The target is 2,4-dihydroxyhept-2-ene-1,7-dioic acid aldolase from Alcanivorax.

Target sequence: MEHAHGFAATGQASLYLKKLCRHFSHKLETQFDDHNGVIRFPFGTCELSADEQALHLHCQAGSNDLERLREIIDSHLARFTTREPVTLRWH

Starting nanobody, numbered sequentially along the chain: QVQLQESGGGLVQAGGSLRLSCAAAGRTDSIYNMGWFRQAPGKEREFVGTMYWEGGPTYYADSVKGRFIISRDNAKNTVYLQMNSLKPEDTAVYYCAALVRNPALFRFEKYWGQGTQVTVSS

Computed backbone of the complex, before any changes:
């Protein structure tokens, strides 16, 4: 298992957490509230935390799947942030 | 169950420096990251910077990048904020925050200190 850590400073962290989790809840096991979420992909997991000013993600996947997981998250977040462009910084 | 205590706030002249400390106690082995936020009178709380406990980059707000440095003392579970080239605009209550991960529940918990006042005079 490899790990990736996503970060964004945003005043809309809870909104973006909920939009991401709600989108994936249609097809994937997903649990969330205003401050926490988890999305369970077949190939990995994404844990999310939001406070008033920061969004944090912790993703886990196999070596071949971690980049795919990050790209899925980035592309979906980009769709939700048209008013306030938000890009996750990963490491 | 993490307790955070800030210290080191005070009054300083513009252009000066100040170092804040945040001591973490309790179940500190589960800390994911620690960082600093600030709130000026009449404004919303603002992100200052965060550092990851298990390594990784330190992220800073653009307004403080190059002037503020977050560092850590592993032996004492203490995070520092070195503030250099201070400006009156840096006047605020500074809060330490810790994000704690519970891997069994796939959840994060956020803990805040009480805050320490920093006042930068012109």
């Amino acid at each position: 298992m490899e790990h990736a850590h996503g970060f964004a400073a945003t005043g809309q962290a809870s909104l973006y957490l909920k939009k991401l989790c709600r989108h994936f809840s249609h097809k994937l096991e997903t649990q969330f509230d205003d401050h926490n979420g988890v999305i369970r992909f077949p190939f990995g997991t994404c844990e999310l935390s939001a406070d008033e000013q920061a969004l944090h993600l912790h993703c886990q996947a196999g070596s071949n799947d971690l980049e795919r997981l990050r790209e899925i998250i980035d592309s979906h977040l980009a769709r939700f942030t048209t008013r306030e462009p938000v890009t996750l910084r990963w490491h | 169950q993490v307790q955070l205590q800030e210290s080191g706030g005070g009054l300083v002249q513009a252009g000066g420096s100040l170092r804040l400390s945040c001591a973490a106690a309790g179940r500190t082995d589960s800390i994911y990251n620690m960082g600093w936020f600030r709130q000026a009178p009449g404004k919303e709380r603002e992100f200052v910077g965060t550092m990851y406990w298990e390594g990784g980059p330190t992220y800073y707000a653009d307004s403080v990048k190059g002037r503020f440095i977050i560092s850590r003392d592993n032996a004492k579970n203490t995070v520092y904020l070195q503030m250099n080239s201070l400006k009156p605009e840096d006047t605020a209550v500074y809060y330490c925050a810790a994000l704690v991960r519970n891997p069994a529940l796939f959840r994060f918990e956020k803990y805040w200190g009480q805050g320490t006042q920093v006042t930068v005079s012109s």

However plausible, the structures and binding effects described here are computed predictions, not measurements.

## Trial 1: R101W

Q: Does R101W, in the binder's CDR3, leave predicted binding unchanged?

A: No, predicted binding goes down sharply. R101 forms a salt bridge with target E47, and both hydrogen-bonds to and lies against target H58. With tryptophan, no reliable binding arrangement emerges, probably because a bulky neutral ring cannot replace the charge pair.

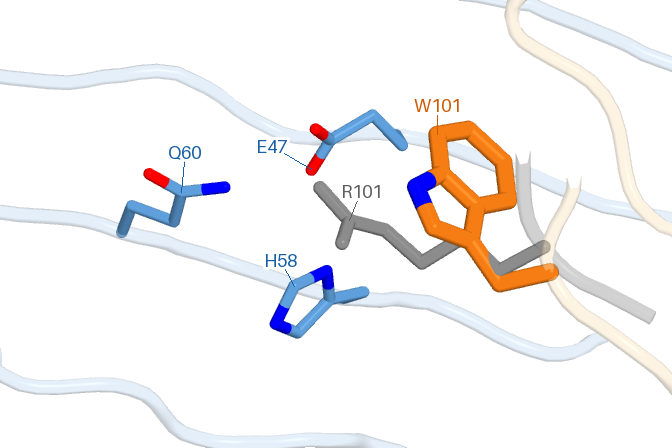
R101W near target E47, H58 and Q60, with the old side chain gray, the new one orange and target residues blue. Throughout, dashed lines are the polar contacts of just the one model drawn; a bond that most other predictions lack is treated as absent in the text.

## Trial 2: F108Y

Q: Does F108Y, in CDR3, reduce the binder's predicted affinity?

A: No, predicted affinity seems to increase. Tyrosine keeps the backbone hydrogen bond to target N36 and the packing against E47 and S49, while adding hydrogen bonds to target E47 and H58. These apparently outweigh three lost contacts: its own with target L48, binder F106's with target V38, and binder R101's hydrogen bond to target H58. F108Y joins the parent sequence.

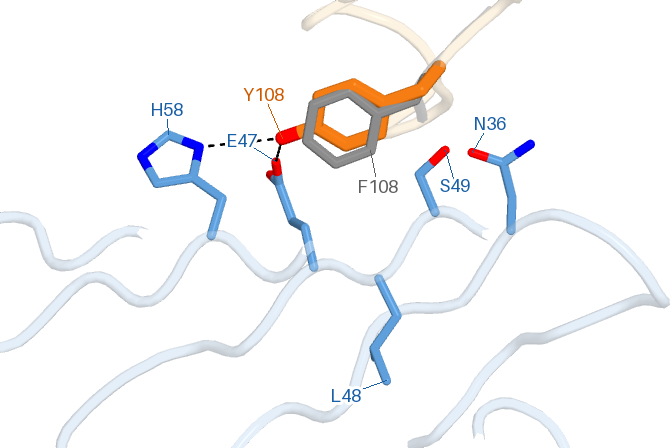
F108Y among target N36, E47, L48, S49 and H58.

## Trial 3: N33T

Q: Is N33T, in CDR1, likely to harm binding?

A: No, it is predicted to be beneficial. Asparagine hydrogen-bonds to target H56, which threonine only grazes, and binder Y59 loses its hydrogen bond to target H91. The contacts do not explain the gain. N33T is carried forward.

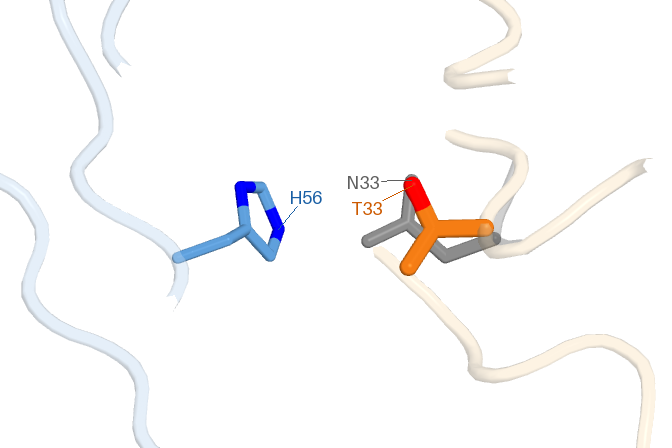
N33T beside target H56.

## Trial 4: L99F

Q: True or false: compared with the parent sequence, L99F in CDR3 changes predicted binding very little.

A: False; modelled binding deteriorates greatly. Leucine rests against target S49 and H56, whereas the phenylalanine variant cannot be placed with confidence. The larger, rigid ring may not fit that space.

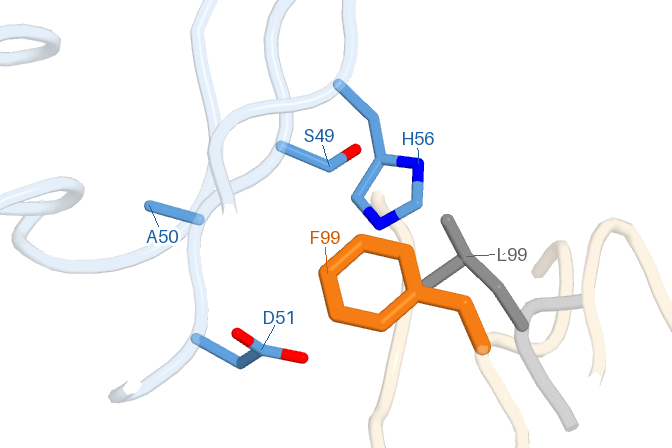
L99F near target S49, A50, D51 and H56.

## Trial 5: Y32R and L99F

Q: Does pairing Y32R in CDR1 with L99F in CDR3 favour or disfavour binding?

A: It strongly disfavours predicted binding. Y32 hydrogen-bonds to target H5 and packs against H5 and H58, but the variant's contacts are uncertain. Because L99F is already damaging alone, arginine's effect cannot be separated out.

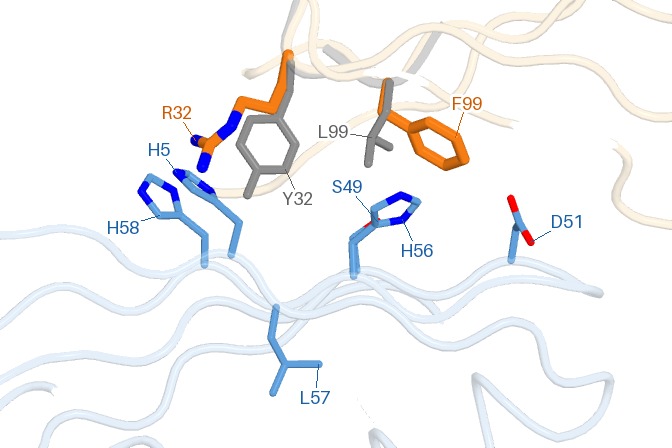
Y32R and L99F overlaid on the parent sequence's pose, near target H5, S49, H56 and H58.

## Trial 6: Y32S

Q: Does the binder mutation Y32S leave predicted binding unchanged?

A: No, predicted binding falls steeply, and no dependable complex emerges. Serine keeps a hydroxyl but is probably too short to reproduce tyrosine's contacts with target H5 and H58.

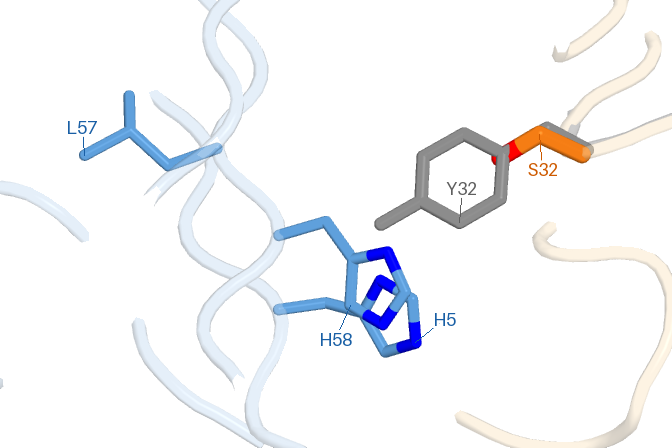
Y32S near target H5, L57 and H58.

## Trial 7: Y32M and R101F

Q: Do Y32M and R101F together reduce the binder's affinity?

A: Yes, computed affinity seems to decrease greatly, leaving the binder's placement uncertain. Methionine removes the aromatic ring beside target H5 and H58, and phenylalanine removes the charge paired with target E47. Either loss could be responsible.

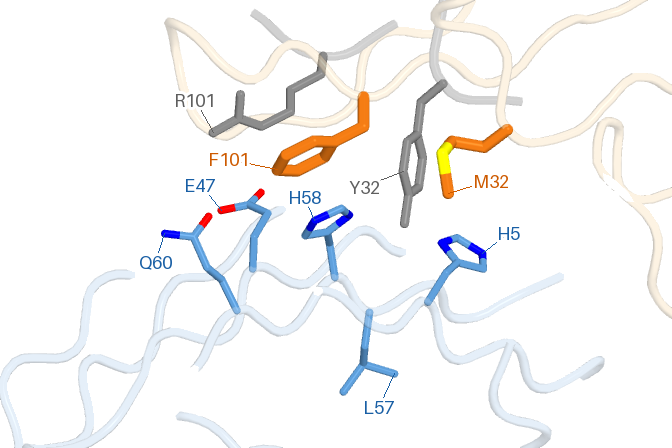
Y32M and R101F near target H5, E47 and H58.

## Trial 8: P57D and L99F

Q: Is combining P57D in CDR2 with L99F in CDR3 likely to harm binding?

A: Yes, it is predicted to be very harmful. In the parent sequence, P57 leans on target H91 and L99 on target S49 and H56; the variant has no convincing fit. Aspartate does not rescue L99F, though its own effect is unknown.

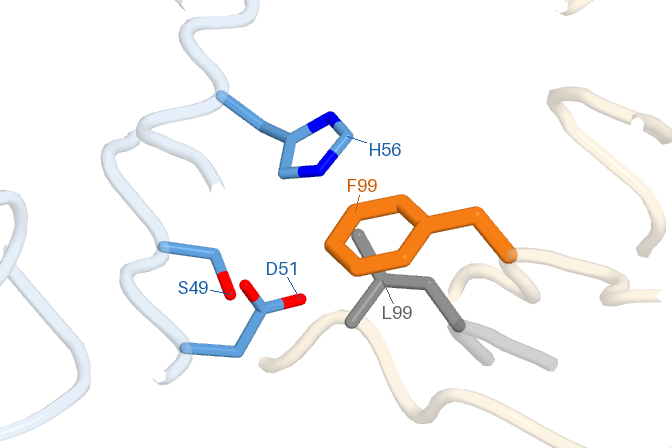
L99F beside target S49, D51 and H56.

## Trial 9: Y32H and Y108S

Q: True or false: the binder mutations Y32H and Y108S together change predicted binding very little.

A: False; predicted binding deteriorates severely, with no trustworthy arrangement. Histidine offers target H5 and H58 a smaller, more polar ring, while serine probably cannot reach target E47 and H58 as binder Y108 does. Neither mutation is isolated here.

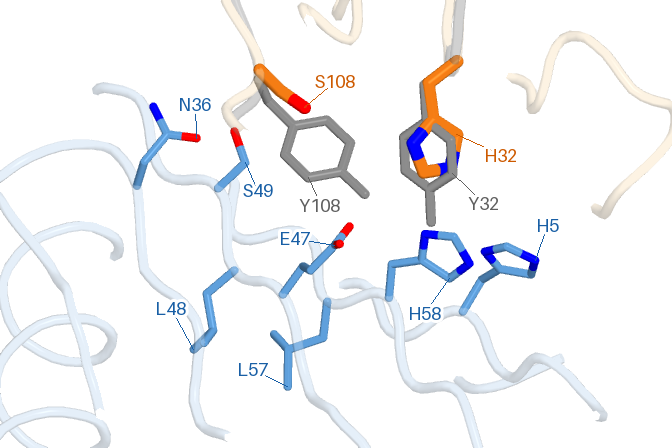
Y32H and Y108S overlaid on the parent sequence's pose, near target H5, N36, E47 and H58.

## Trial 10: Y32I and Y59V

Q: Do Y32I in CDR1 and Y59V in CDR2 together favour or disfavour binding?

A: They strongly disfavour modelled binding, and the new contacts are unresolved. Y59 lies against target F7 and R89, and Y32 against target H5 and H58. Smaller, branched side chains may cover one or both patches poorly.

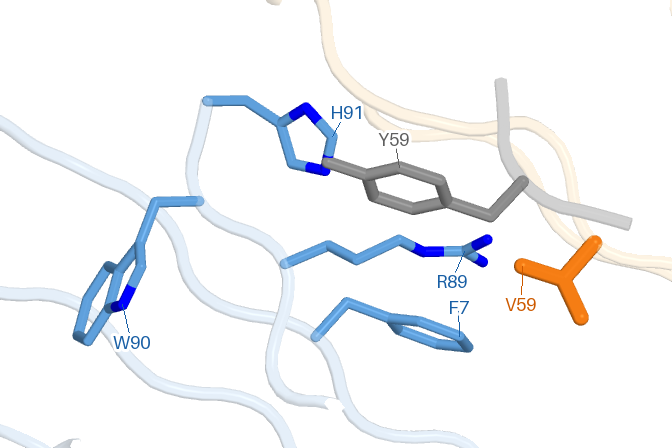
Y59V near target F7, R89, W90 and H91.

## Trial 11: K110I

Q: Does K110I, in CDR3, leave predicted binding unchanged?

A: No, predicted binding drops a long way. Lysine forms a salt bridge with target D51, and with isoleucine the binder finds no reliable position. A hydrophobic side chain presumably leaves that carboxylate without a partner.

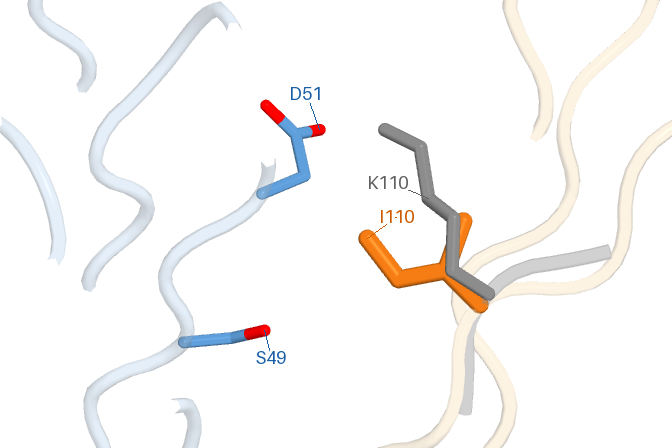
K110I beside target S49 and D51.

## Trial 12: Y108F

Q: Does the reversion Y108F reduce the binder's affinity?

A: Yes, predicted affinity seems to decrease. Removing the hydroxyl costs the hydrogen bonds to target E47 and H58. Packing against target L48 and V38 returns, as does binder R101's hydrogen bond to target H58, but these apparently do not compensate. This mirrors trial 2, and Y108 stays.

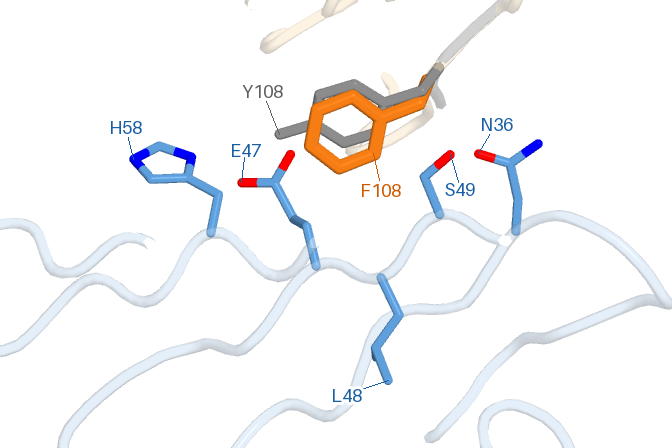
Y108F among target N36, E47, L48, S49 and H58.

## Trial 13: Y59A and F106R

Q: Is combining Y59A in CDR2 with F106R in CDR3 likely to harm binding?

A: Yes, severe harm is expected, and no credible complex appears. Alanine removes the ring covering target F7 and R89. F106 only skims target E47, and arginine there might be repelled by nearby target R40. Either mutation could account for the loss.

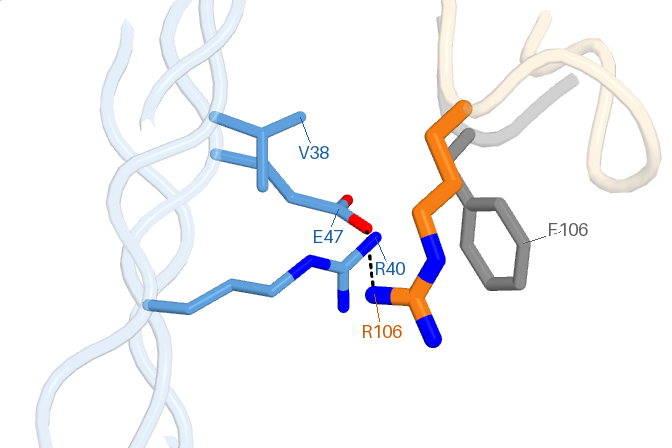
F106R near target V38, R40 and E47.

## Trial 14: G56T and P57L

Q: True or false: G56T with P57L, both in CDR2, changes predicted binding very little.

A: False; computed binding deteriorates. Glycine brushes target H91, while threonine makes no lasting contact; leucine packs against H91 as proline does. Binder Y52 gains hydrogen bonds to target H56 and the G6 backbone, and binder Y59 gains one to the target's R89 backbone. These contacts leave the decline unexplained, and neither mutation is kept.

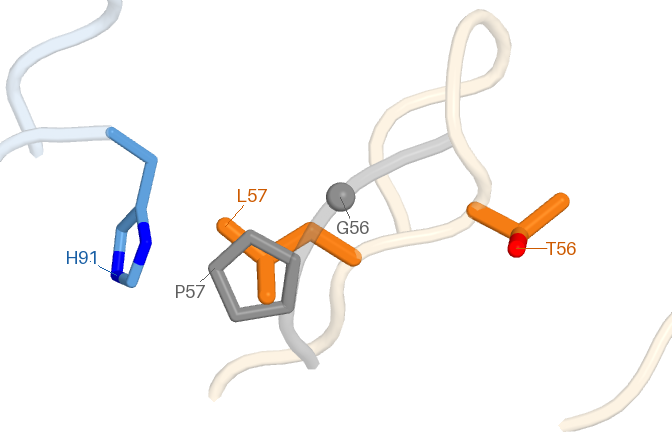
G56T and P57L beside target H91.

## Trial 15: Y32A

Q: Does the binder mutation Y32A favour or disfavour binding?

A: It heavily disfavours predicted binding, leaving the binder's orientation in doubt. A methyl group cannot supply tyrosine's hydrogen bond to target H5 or its broad contact with H5 and H58. As with serine, the missing ring seems to matter.

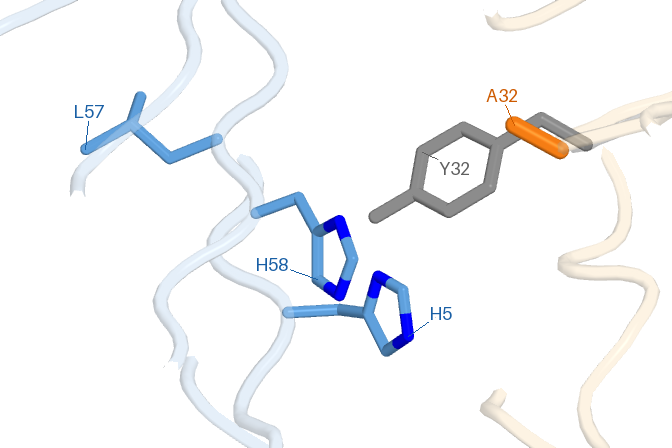
Y32A near target H5, L57 and H58.

## Trial 16: P57H and Y108E

Q: Do the binder mutations P57H and Y108E leave predicted binding unchanged?

A: No, predicted binding goes far down, with no well-defined complex. Histidine replaces the proline against target H91, and glutamate puts a negative charge where tyrosine hydrogen-bonds to target E47. Repulsion is plausible, but the two effects cannot be separated.

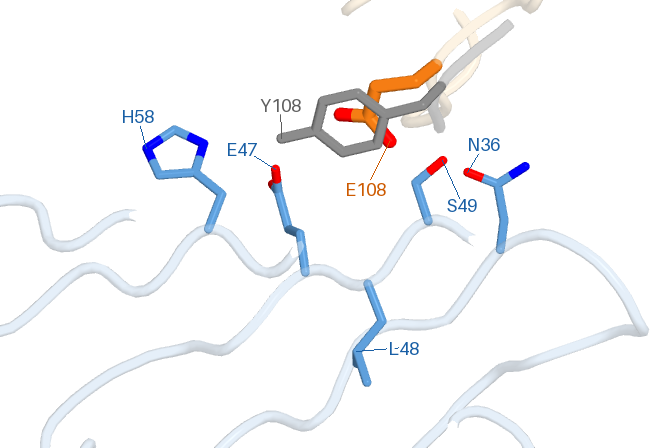
Y108E overlaid on the parent sequence's pose, near target N36, E47, S49 and H58.

## Trial 17: P57V and F106L

Q: Do P57V and F106L together reduce the binder's affinity?

A: No, modelled affinity seems to increase. Valine preserves proline's packing against target H91. Where phenylalanine hardly reaches target E47, leucine settles against both V38 and E47, perhaps because it fits more easily. Binder Y52 also gains contact with target F7 and hydrogen bonds to target H56 and the G6 backbone, although those bonds also accompany the decline in trial 14. Neither mutation earns sole credit; both enter the parent sequence.

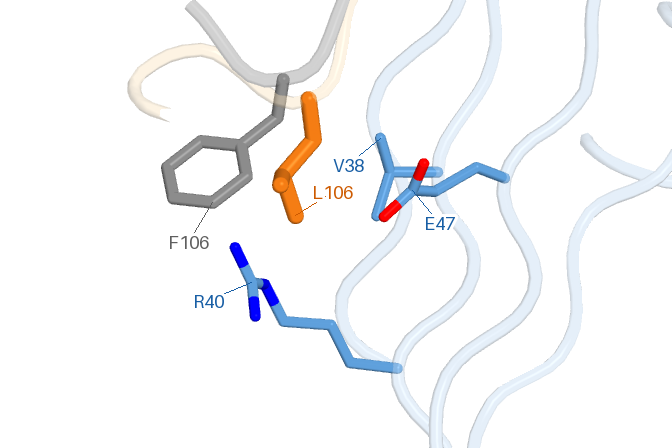
F106L near target V38, R40 and E47.

## Trial 18: L99G

Q: Is L99G, in CDR3, likely to harm binding?

A: Yes, it is predicted to be highly harmful, and the binder cannot be reliably positioned. Glycine removes the side chain resting on target H56 and may loosen the loop. Together with L99F, this suggests that the position needs an intermediate size.

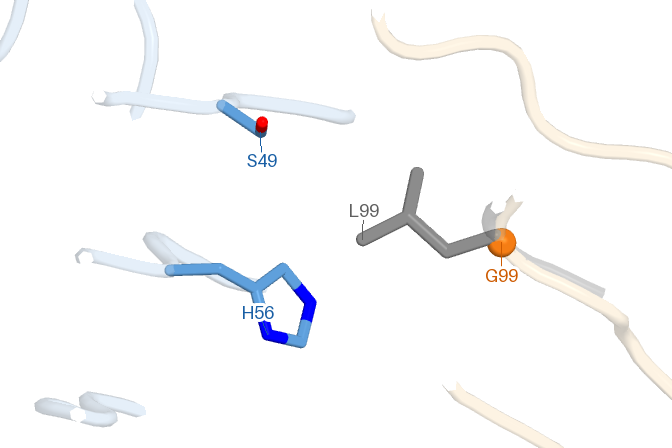
L99G beside target S49 and H56.

## What the predictions favour

The best design carries N33T, P57V, F106L and F108Y. It has a confidently modelled interface and is predicted to bind far better than the starting nanobody.

Final sequence: QVQLQESGGGLVQAGGSLRLSCAAAGRTDSIYTMGWFRQAPGKEREFVGTMYWEGGVTYYADSVKGRFIISRDNAKNTVYLQMNSLKPEDTAVYYCAALVRNPALLRYEKYWGQGTQVTVSS

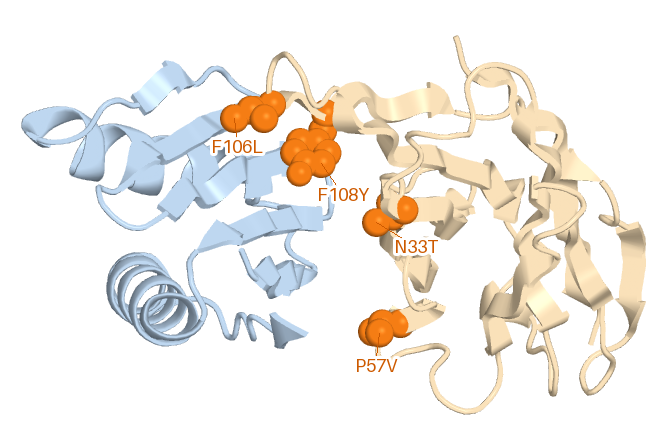
The final complex, with the target pale blue, the binder pale orange and side chains that differ from the start as orange spheres.

The predictions favour aromatic side chains across the target's histidine-rich strands, especially tyrosines, which both pack and hydrogen-bond. Binder Y32 meets target H5 and H58, binder Y108 links target E47 and H58, and binder Y52 and Y59 cover target F7 and H91. Single mutations support Y32 and Y108; the case for Y52 and Y59 rests mainly on contacts.

They also favour positive charges opposite the target's acids: binder R101 with E47, K110 with D51 and the untested R107 with D33. Moderately sized aliphatic residues suit binder position 99, against target H56, and, as a pair, positions 57 and 106. Threonine is preferred to asparagine at binder position 33, for unclear reasons.

To preserve predicted binding, avoid shrinking the binder's Y32, removing the Y108 hydroxyl, replacing R101 or K110 with hydrophobic residues, or making L99 much larger or smaller.